# Designing a minibinder for the flavodoxin-like domain of a Fusarium P450 reductase

A protein surface made largely of small, polar and charged side chains is hard to grip. There is little hydrophobic area to bury, and each polar group that a binder covers must be compensated for the water it loses. That was the problem at this site, a patch of helices and loops on the flavodoxin-like domain of the bifunctional cytochrome P450/NADPH--P450 reductase from Fusarium oxysporum.

Target sequence: MAIFYGSNSGTCEALANRLASDAPSHGFSATTVGPLDQAKQNLPEDRPVVIVTASYEGQPPSNAAHFIKWMEDLDGNDMEKVSYAVFACGHHDWVETFHRIPKLVDSTLEKRGGTRLVPMGSADAATSDMFSDFEAWEDIVL

Starting minibinder, 66 residues: SRRRMRLVFLPDGSYFFHWIREQNGRDILHVLFFPAGEDSNQFFFVVPADEVRSVADIVRLVEARR

The two are predicted to dock like this:
Amino acid sequence: MAIFYGSNSGTCEALANRLASDAPSHGFSATTVGPLDQAKQNLPEDRPVVIVTASYEGQPPSNAAHFIKWMEDLDGNDMEKVSYAVFACGHHDWVETFHRIPKLVDSTLEKRGGTRLVPMGSADAATSDMFSDFEAWEDIVL
Amino acid sequence: SRRRMRLVFLPDGSYFFHWIREQNGRDILHVLFFPAGEDSNQFFFVVPADEVRSVADIVRLVEARR
């Protein structure tokens, strides 16, 4: 399993590391964790990809901006060998921009031929216990 | 439960996440620390959960590593 996080405040990074700590007991012996920009042009095709990311006022986290720009340049079925799952964490600053970046990642990977392993998980730190929402989604992914 | 992820703020505005997971039949405490402002780098460490009795113990371990 390869886990990538997009995070300004560290919340998505913490959730990614939490998932990585759980993965070995569910049969994922080669689990990695890194910032989402490291996956630019380098999404693994030989193992599940898990993306834990957020929007900040509708914009990418600072360590995901290059990845998001690269996603805009994909075409056809560029992602046809990628299996993925996305979890959306972050701030509820604007109703119309709520989870825009995670939604963009999830929809773009599907549009480019990627296999969605589970529906996108989501939390809203303003209205729910994000850690409980993440744990429920993690139980589906693992 | 002790397995749930928890967030703790320190007086200077720095903060850390902690959670417990079993590894090789032993409970391991995981800690991820974020500094306040333009301070030192973040860090991550693990310790056996039986070496920690309270949040105060975790704070002591974090402060020793700053």

All structures and outcomes here were predicted from modelled interfaces, and none was measured. Each trial mutated the working design, meaning the best design up to that point, and was compared with it. Mutations always refer to the binder.

Trial 1. Met5Asn+Trp19Asp replaced two hydrophobic residues, in a loop and the second strand, with polar ones. The starting design could not be placed reliably on the target, so neither had known contacts. The modelled interaction stayed just as poor. The variant's placement was also uncertain, and the mutations were dropped.

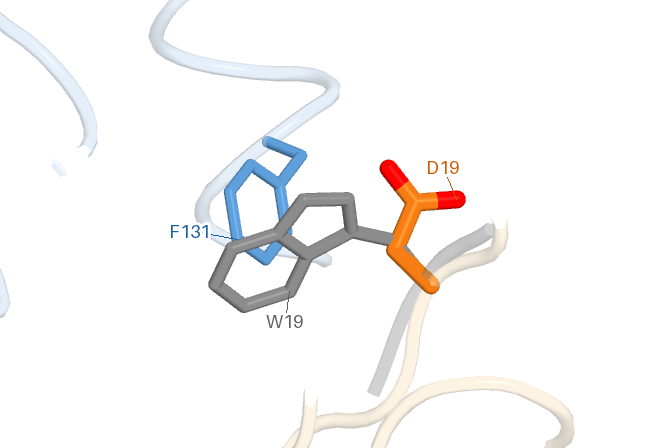
Trp19Asp near target Phe131, with the old binder laid onto the new pose, the old side chain gray, the new one orange and target residues blue. In every panel, a dashed line is a polar contact in that particular model; only those that persist from model to model count as bonds in the text.

Trial 2. Phe17Val exchanged an aromatic ring in the second strand, with no assignable partner, for a small branched side chain. This made no difference to the weak modelled interaction. No credible binding position emerged, and Phe17 stayed.

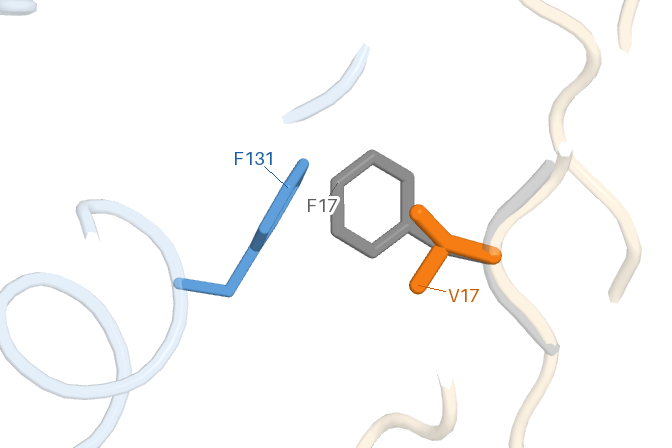
Phe17Val near target Phe131, with the old binder laid onto the new pose.

Trial 3. Leu32Phe enlarged a hydrophobic residue in the third strand whose contacts were likewise unknown. The modelled interaction was neither stronger nor weaker. With the complex still ill defined, the ring's fit could not be judged, and leucine was retained.

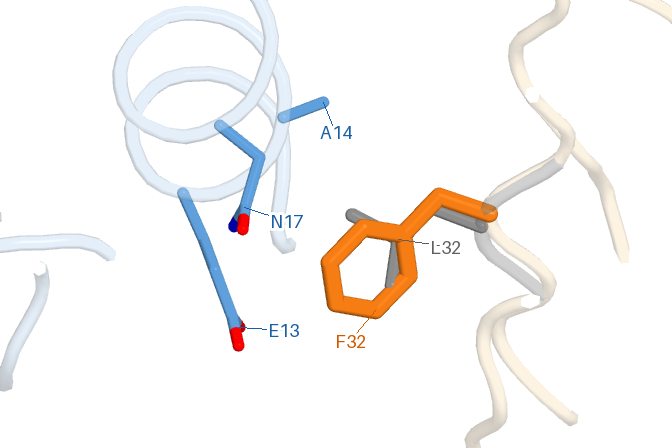
Leu32Phe with target Glu13, Ala14 and Asn17.

Trial 4. Met5Tyr+Tyr15Asn added a ring to a loop and removed one from the second strand, at positions without established contacts. The pair left the modelled interaction as poor as before. The binder's orientation remained unresolved, and neither mutation was kept.

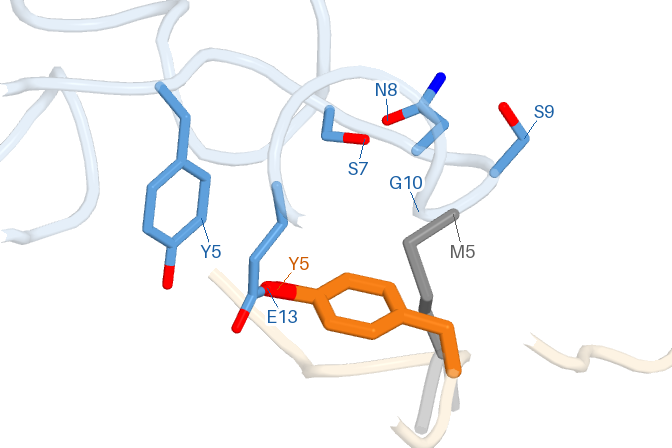
Met5Tyr near target Tyr5, Ser7, Asn8, Ser9, Gly10 and Glu13, with the old binder laid onto the new pose.

Trial 5. Gln42Lys put a positive charge in the fourth strand, in place of a neutral amide with no reliable partner. The modelled interaction did not improve, and the starting sequence remained the working design. The variant also lacked a dependable placement. Ties between such poor designs said little about what any position preferred.

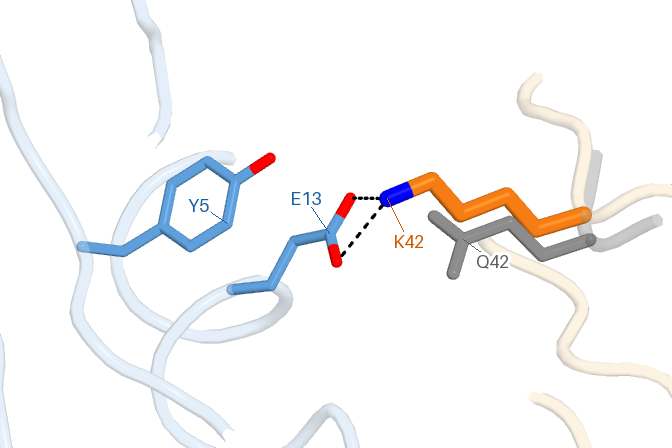
Gln42Lys with target Tyr5 and Glu13.

Trial 6. Arg21Ala cut a long, positive side chain in the second strand down to a methyl group. No contacts could be assigned to the arginine. The modelled interaction became far stronger, and this variant became the working design. The binder now had a credible pose, with Ala21 resting against target Ser21. Arginine had probably obstructed this close approach through its bulk, or through repulsion from nearby target Arg18.

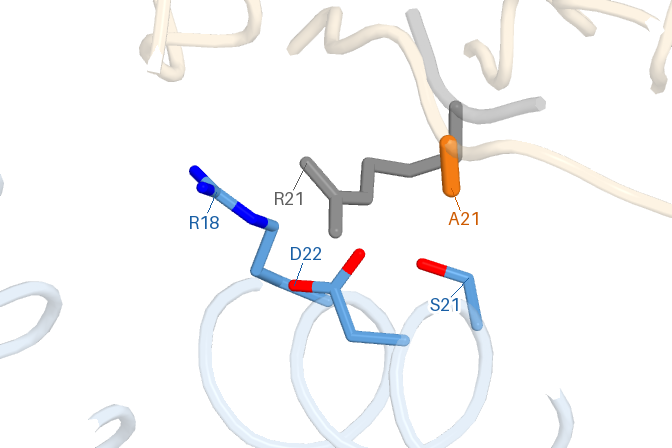
Arg21Ala with target Arg18, Ser21 and Asp22.

Trial 7. His30Gln replaced a third-strand imidazole that lay against target Ser21 with a flexible amide. The modelled interaction weakened sharply, so histidine stayed. Gln30 still touched that serine, and binder Trp19 gained packing against it, so the contacts did not explain the loss. The rigid, flat ring may simply have fitted better.

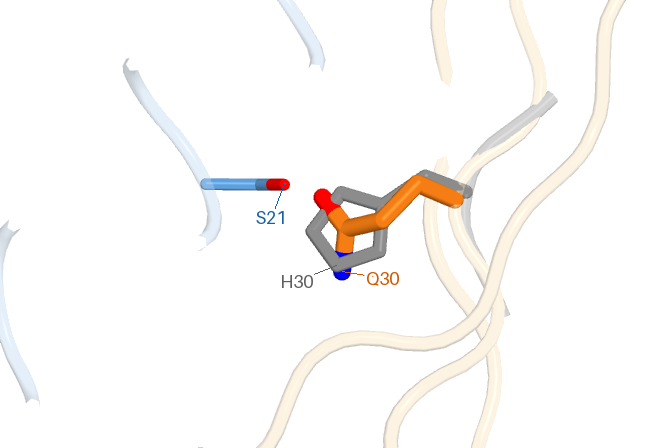
His30Gln with target Ser21.

Trial 8. Ala21Lys placed a long, charged side chain where alanine met target Ser21. The result was a weaker modelled interaction, and alanine was kept. Lys21 found no lasting partner, and the binder sat differently on the target. Since both lysine and arginine fared worse than alanine, the position seemed to disfavor length, positive charge or both.

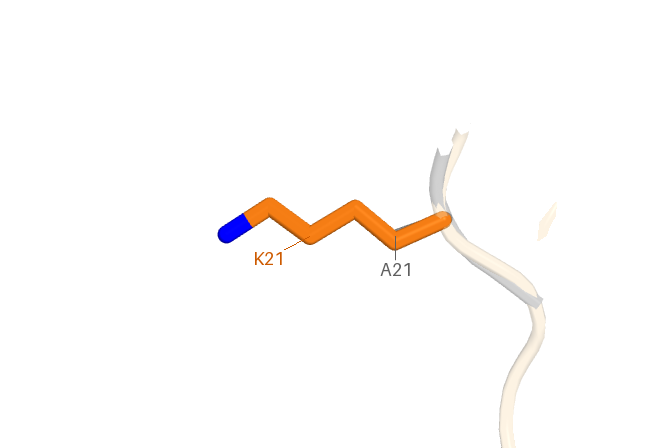
Ala21Lys, with the old binder laid onto the new pose and no target residue close enough to draw.

Trial 9. Trp19Phe shrank a second-strand aromatic residue that packed against target Asn17 and Arg18 and hydrogen-bonded to target Ser21. The modelled interaction got much weaker, and the mutation was rejected. The binder could no longer be placed with confidence. Phenylalanine lacks both the breadth of the indole and its NH donor, and either loss could have been responsible.

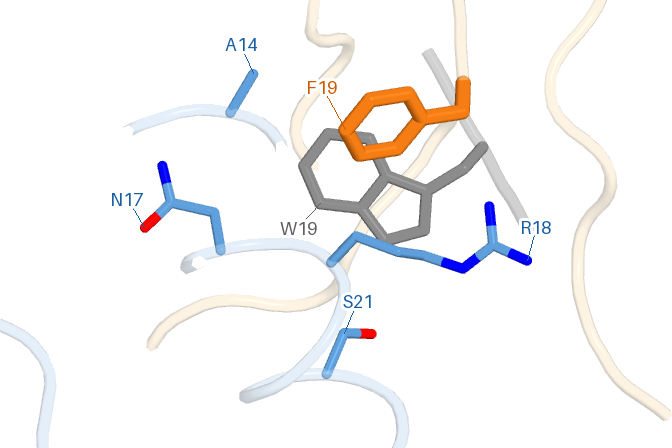
Trp19Phe with target Ala14, Asn17, Arg18 and Ser21.

Trial 10. Phe17Tyr added a hydroxyl to the ring that nestled among target Gly10, Thr11, Ala14 and Phe131. A far weaker modelled interaction followed, and Phe17 was retained. The variant had no trustworthy pose. A snug, mostly nonpolar contact probably offered the hydroxyl neither room nor a partner to replace water.

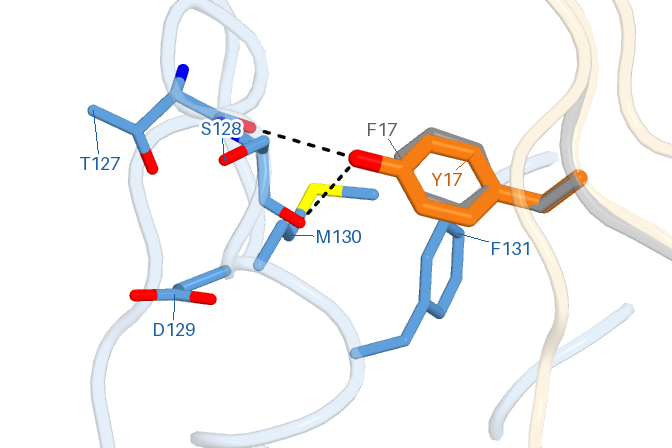
Phe17Tyr near target Thr127, Ser128, Asp129, Met130 and Phe131, with the old binder laid onto the new pose.

Trial 11. Phe17Val removed that same ring from between target Gly10, Thr11, Ala14 and Phe131, now in a design carrying Ala21. The modelled interaction weakened greatly, leaving the working design as it was. Val17 reached only target Phe131, in an altered pose, and was probably too short to span the patch. The same mutation had looked harmless in trial 2, presumably because there was no defined interface to damage.

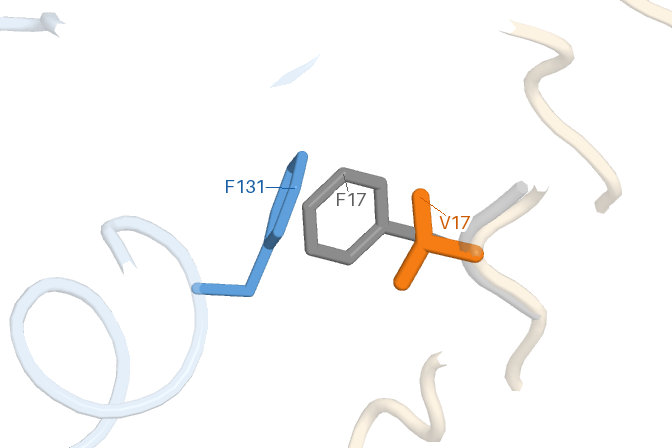
Phe17Val and target Phe131, with the old binder superimposed on the new pose.

Trial 12. Tyr15Ser shortened a second-strand residue that hydrogen-bonded to the backbone of target Ser9. The modelled interaction came out weaker, and the mutation was set aside. Ser15 made no persistent contact, and a new salt bridge between binder Arg4 and target Glu135 did not make up the difference. Serine kept a hydroxyl but apparently could not carry it far enough.

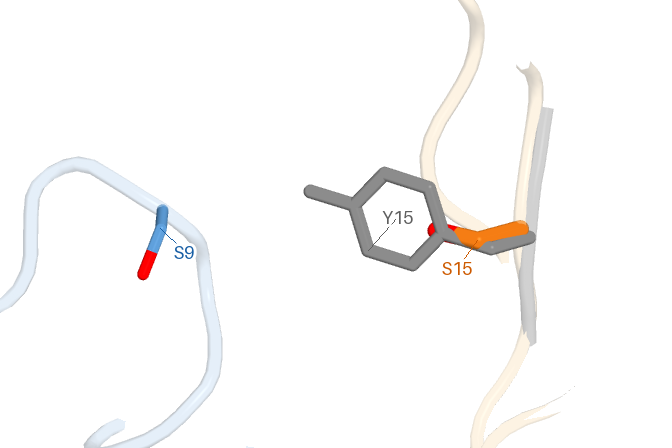
Tyr15Ser with target Ser9.

Trial 13. Asp39Ser+Asn41Ser changed two loop residues, neither of which touched the target consistently. The modelled interaction grew stronger, and both mutations entered the working design. Ser39 packed against target Asn8, while Ser41 hydrogen-bonded to target Glu13 through its backbone and side chain. Binder Gln42 lost its own bond to that glutamate. Smaller residues and the removal of a negative charge may have let the loop settle near the carboxylate, but neither mutation could be credited alone.

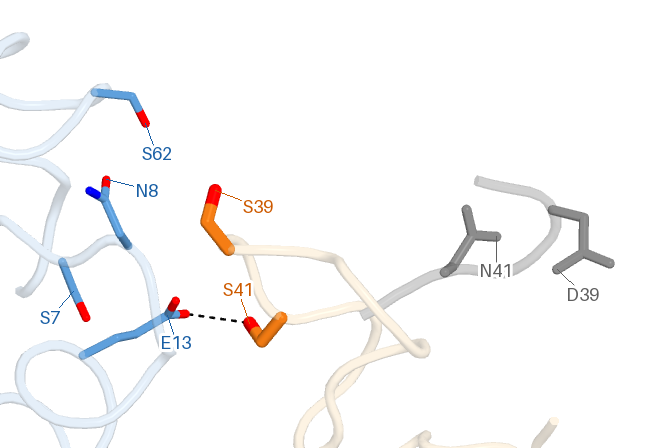
Asp39Ser+Asn41Ser near target Ser7, Asn8, Glu13 and Ser62, with the old binder laid onto the new pose.

Trial 14. Met5Leu introduced a branch into the loop side chain that lay across target Ala14, Leu15, Arg18 and Phe131. This made the modelled interaction far weaker, and methionine stayed. Leu5 kept only Leu15 and Phe131 as partners. Binder Arg3 came close to the like-charged target Arg18, and binder Ser41 lost its backbone bond to target Glu13. A new hydrogen bond from binder Arg4 to target Ser132 and packing of binder Trp19 against target Ser21 did not compensate. Methionine's longer, flexible chain probably followed the surface in a way leucine could not.

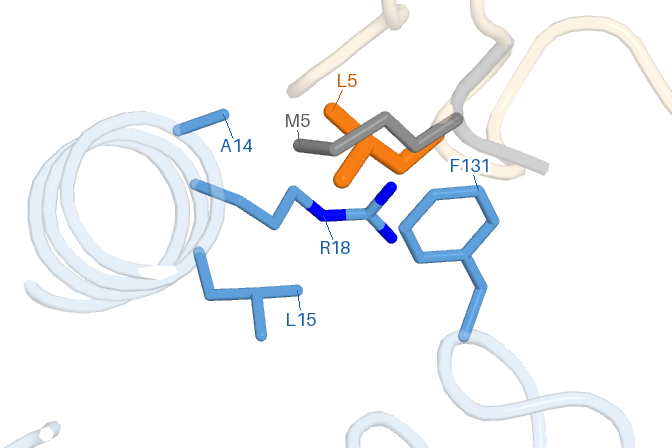
Met5Leu with target Ala14, Leu15, Arg18 and Phe131.

Trial 15. Tyr15Arg exchanged the phenol that bonded to the backbone of target Ser9 for a long, positive side chain. The modelled interaction strengthened, and Arg15 was carried forward. It bonded to the backbone of the same residue, so the contacts alone did not account for the gain. Tyrosine and arginine both had the reach that serine lacked, and the guanidinium may have added better bonding geometry or electrostatics.

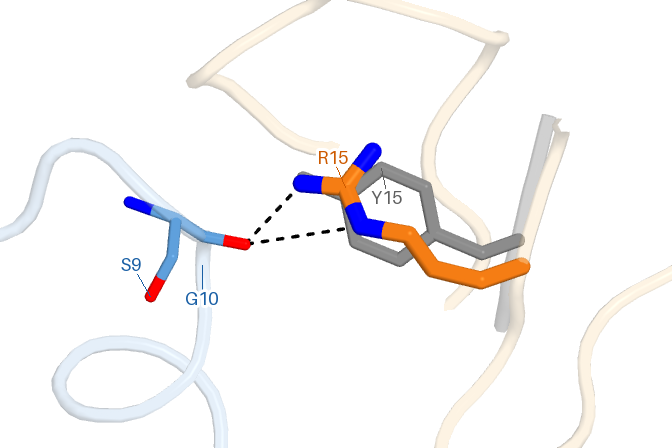
Tyr15Arg with target Ser9 and Gly10.

Trial 16. Leu32Met put an unbranched chain in the third strand, where leucine touched target Glu13 and Ala14. The modelled interaction was about the same, so leucine remained. Met32 kept both partners and added target Asn17. Binder Arg4, Leu7 and Phe44 also gained packing against target Glu135, Phe131 and Asn17, respectively. These contacts may have been too marginal to matter, or offset by the cost of ordering a more flexible side chain.

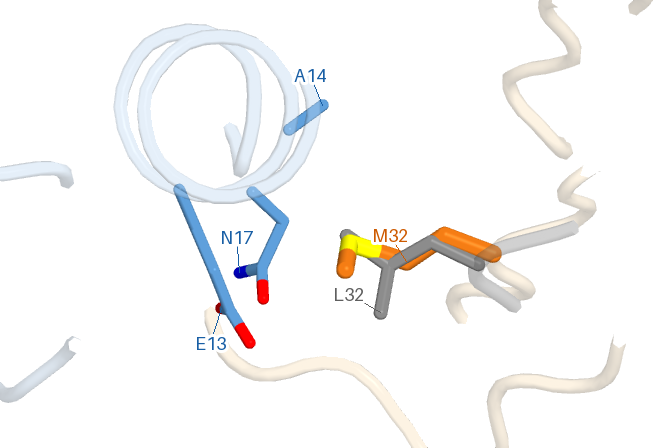
Leu32Met with target Glu13, Ala14 and Asn17.

Trial 17. Met5Trp set a large, rigid indole where methionine contacted target Ala14, Leu15, Arg18 and Phe131. The modelled interaction became much weaker, and the variant was discarded. No reliable binding position remained. Together with the leucine result, this suggested that the patch needed a slender, adaptable shape as well as hydrophobicity.

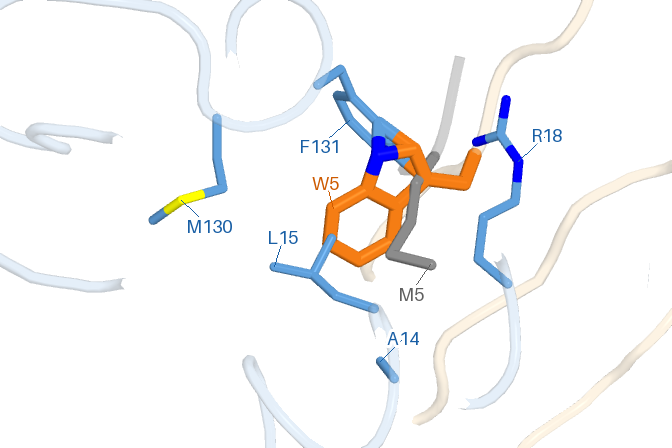
Met5Trp with target Ala14, Leu15, Arg18, Met130 and Phe131.

Trial 18. Ser39His enlarged the loop residue that rested against target Asn8. The modelled interaction held roughly steady, and serine was kept. His39 preserved the packing and hydrogen-bonded to target Asn8 and Ser62, while binder Phe17 lost contact with target Phe131. The gains and the loss may have cancelled, or the new bonds may have been worth little more than those to water.

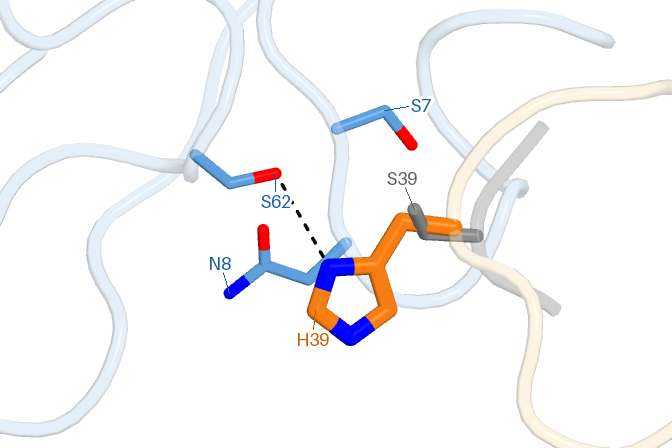
Ser39His with target Ser7, Asn8 and Ser62.

The best design overall was the one from trial 15, which carried Tyr15Arg+Arg21Ala+Asp39Ser+Asn41Ser. Its modelled interaction was far stronger than that of the starting design, and its interface was predicted with moderate confidence.

Final sequence: SRRRMRLVFLPDGSRFFHWIAEQNGRDILHVLFFPAGESSSQFFFVVPADEVRSVADIVRLVEARR

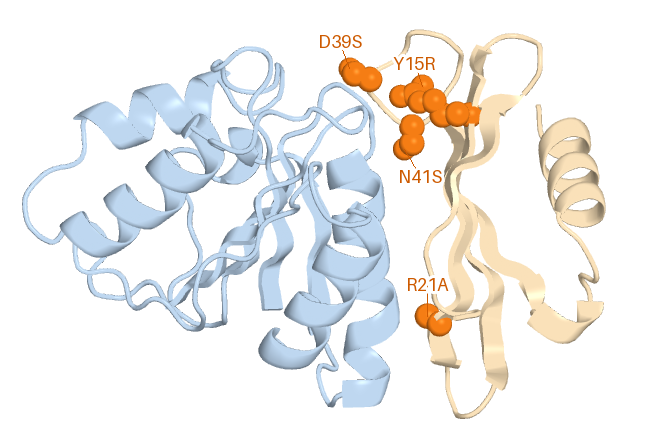
The whole final complex, with the target pale blue, the binder pale orange and the side chains that differ from the start as orange spheres.

For this target, the predictions favored a closely fitted hydrophobic center built on binder positions 5, 17 and 19. Methionine at 5 covered target Ala14, Leu15, Arg18 and Phe131. Phenylalanine at 17 spanned target Gly10, Thr11, Ala14 and Phe131. Tryptophan at 19 lay along target Asn17 and Arg18 while bonding to target Ser21. Beside that serine, the models preferred a small residue, alanine, at binder position 21 and a histidine ring at 30.

Around this center, the predictions favored a long hydrogen-bond donor at position 15, best of all arginine, to reach the backbone of target Ser9. They also favored the serine pair at 39 and 41, facing target Asn8 and Glu13, with histidine tolerated at 39. Leucine and methionine served about equally at 32. Binder Phe34 packed against target Gly10 and Glu13, and the backbone of binder Arg3 bonded to target Arg18, but neither position was varied.

The predictions argued against long, positive side chains at 21, a short one at 15, valine at 17 and tryptophan at 5. They also warned against seemingly conservative mutations in and beside the center, where Met5Leu, Phe17Tyr, Trp19Phe and His30Gln each left the modelled interaction far weaker.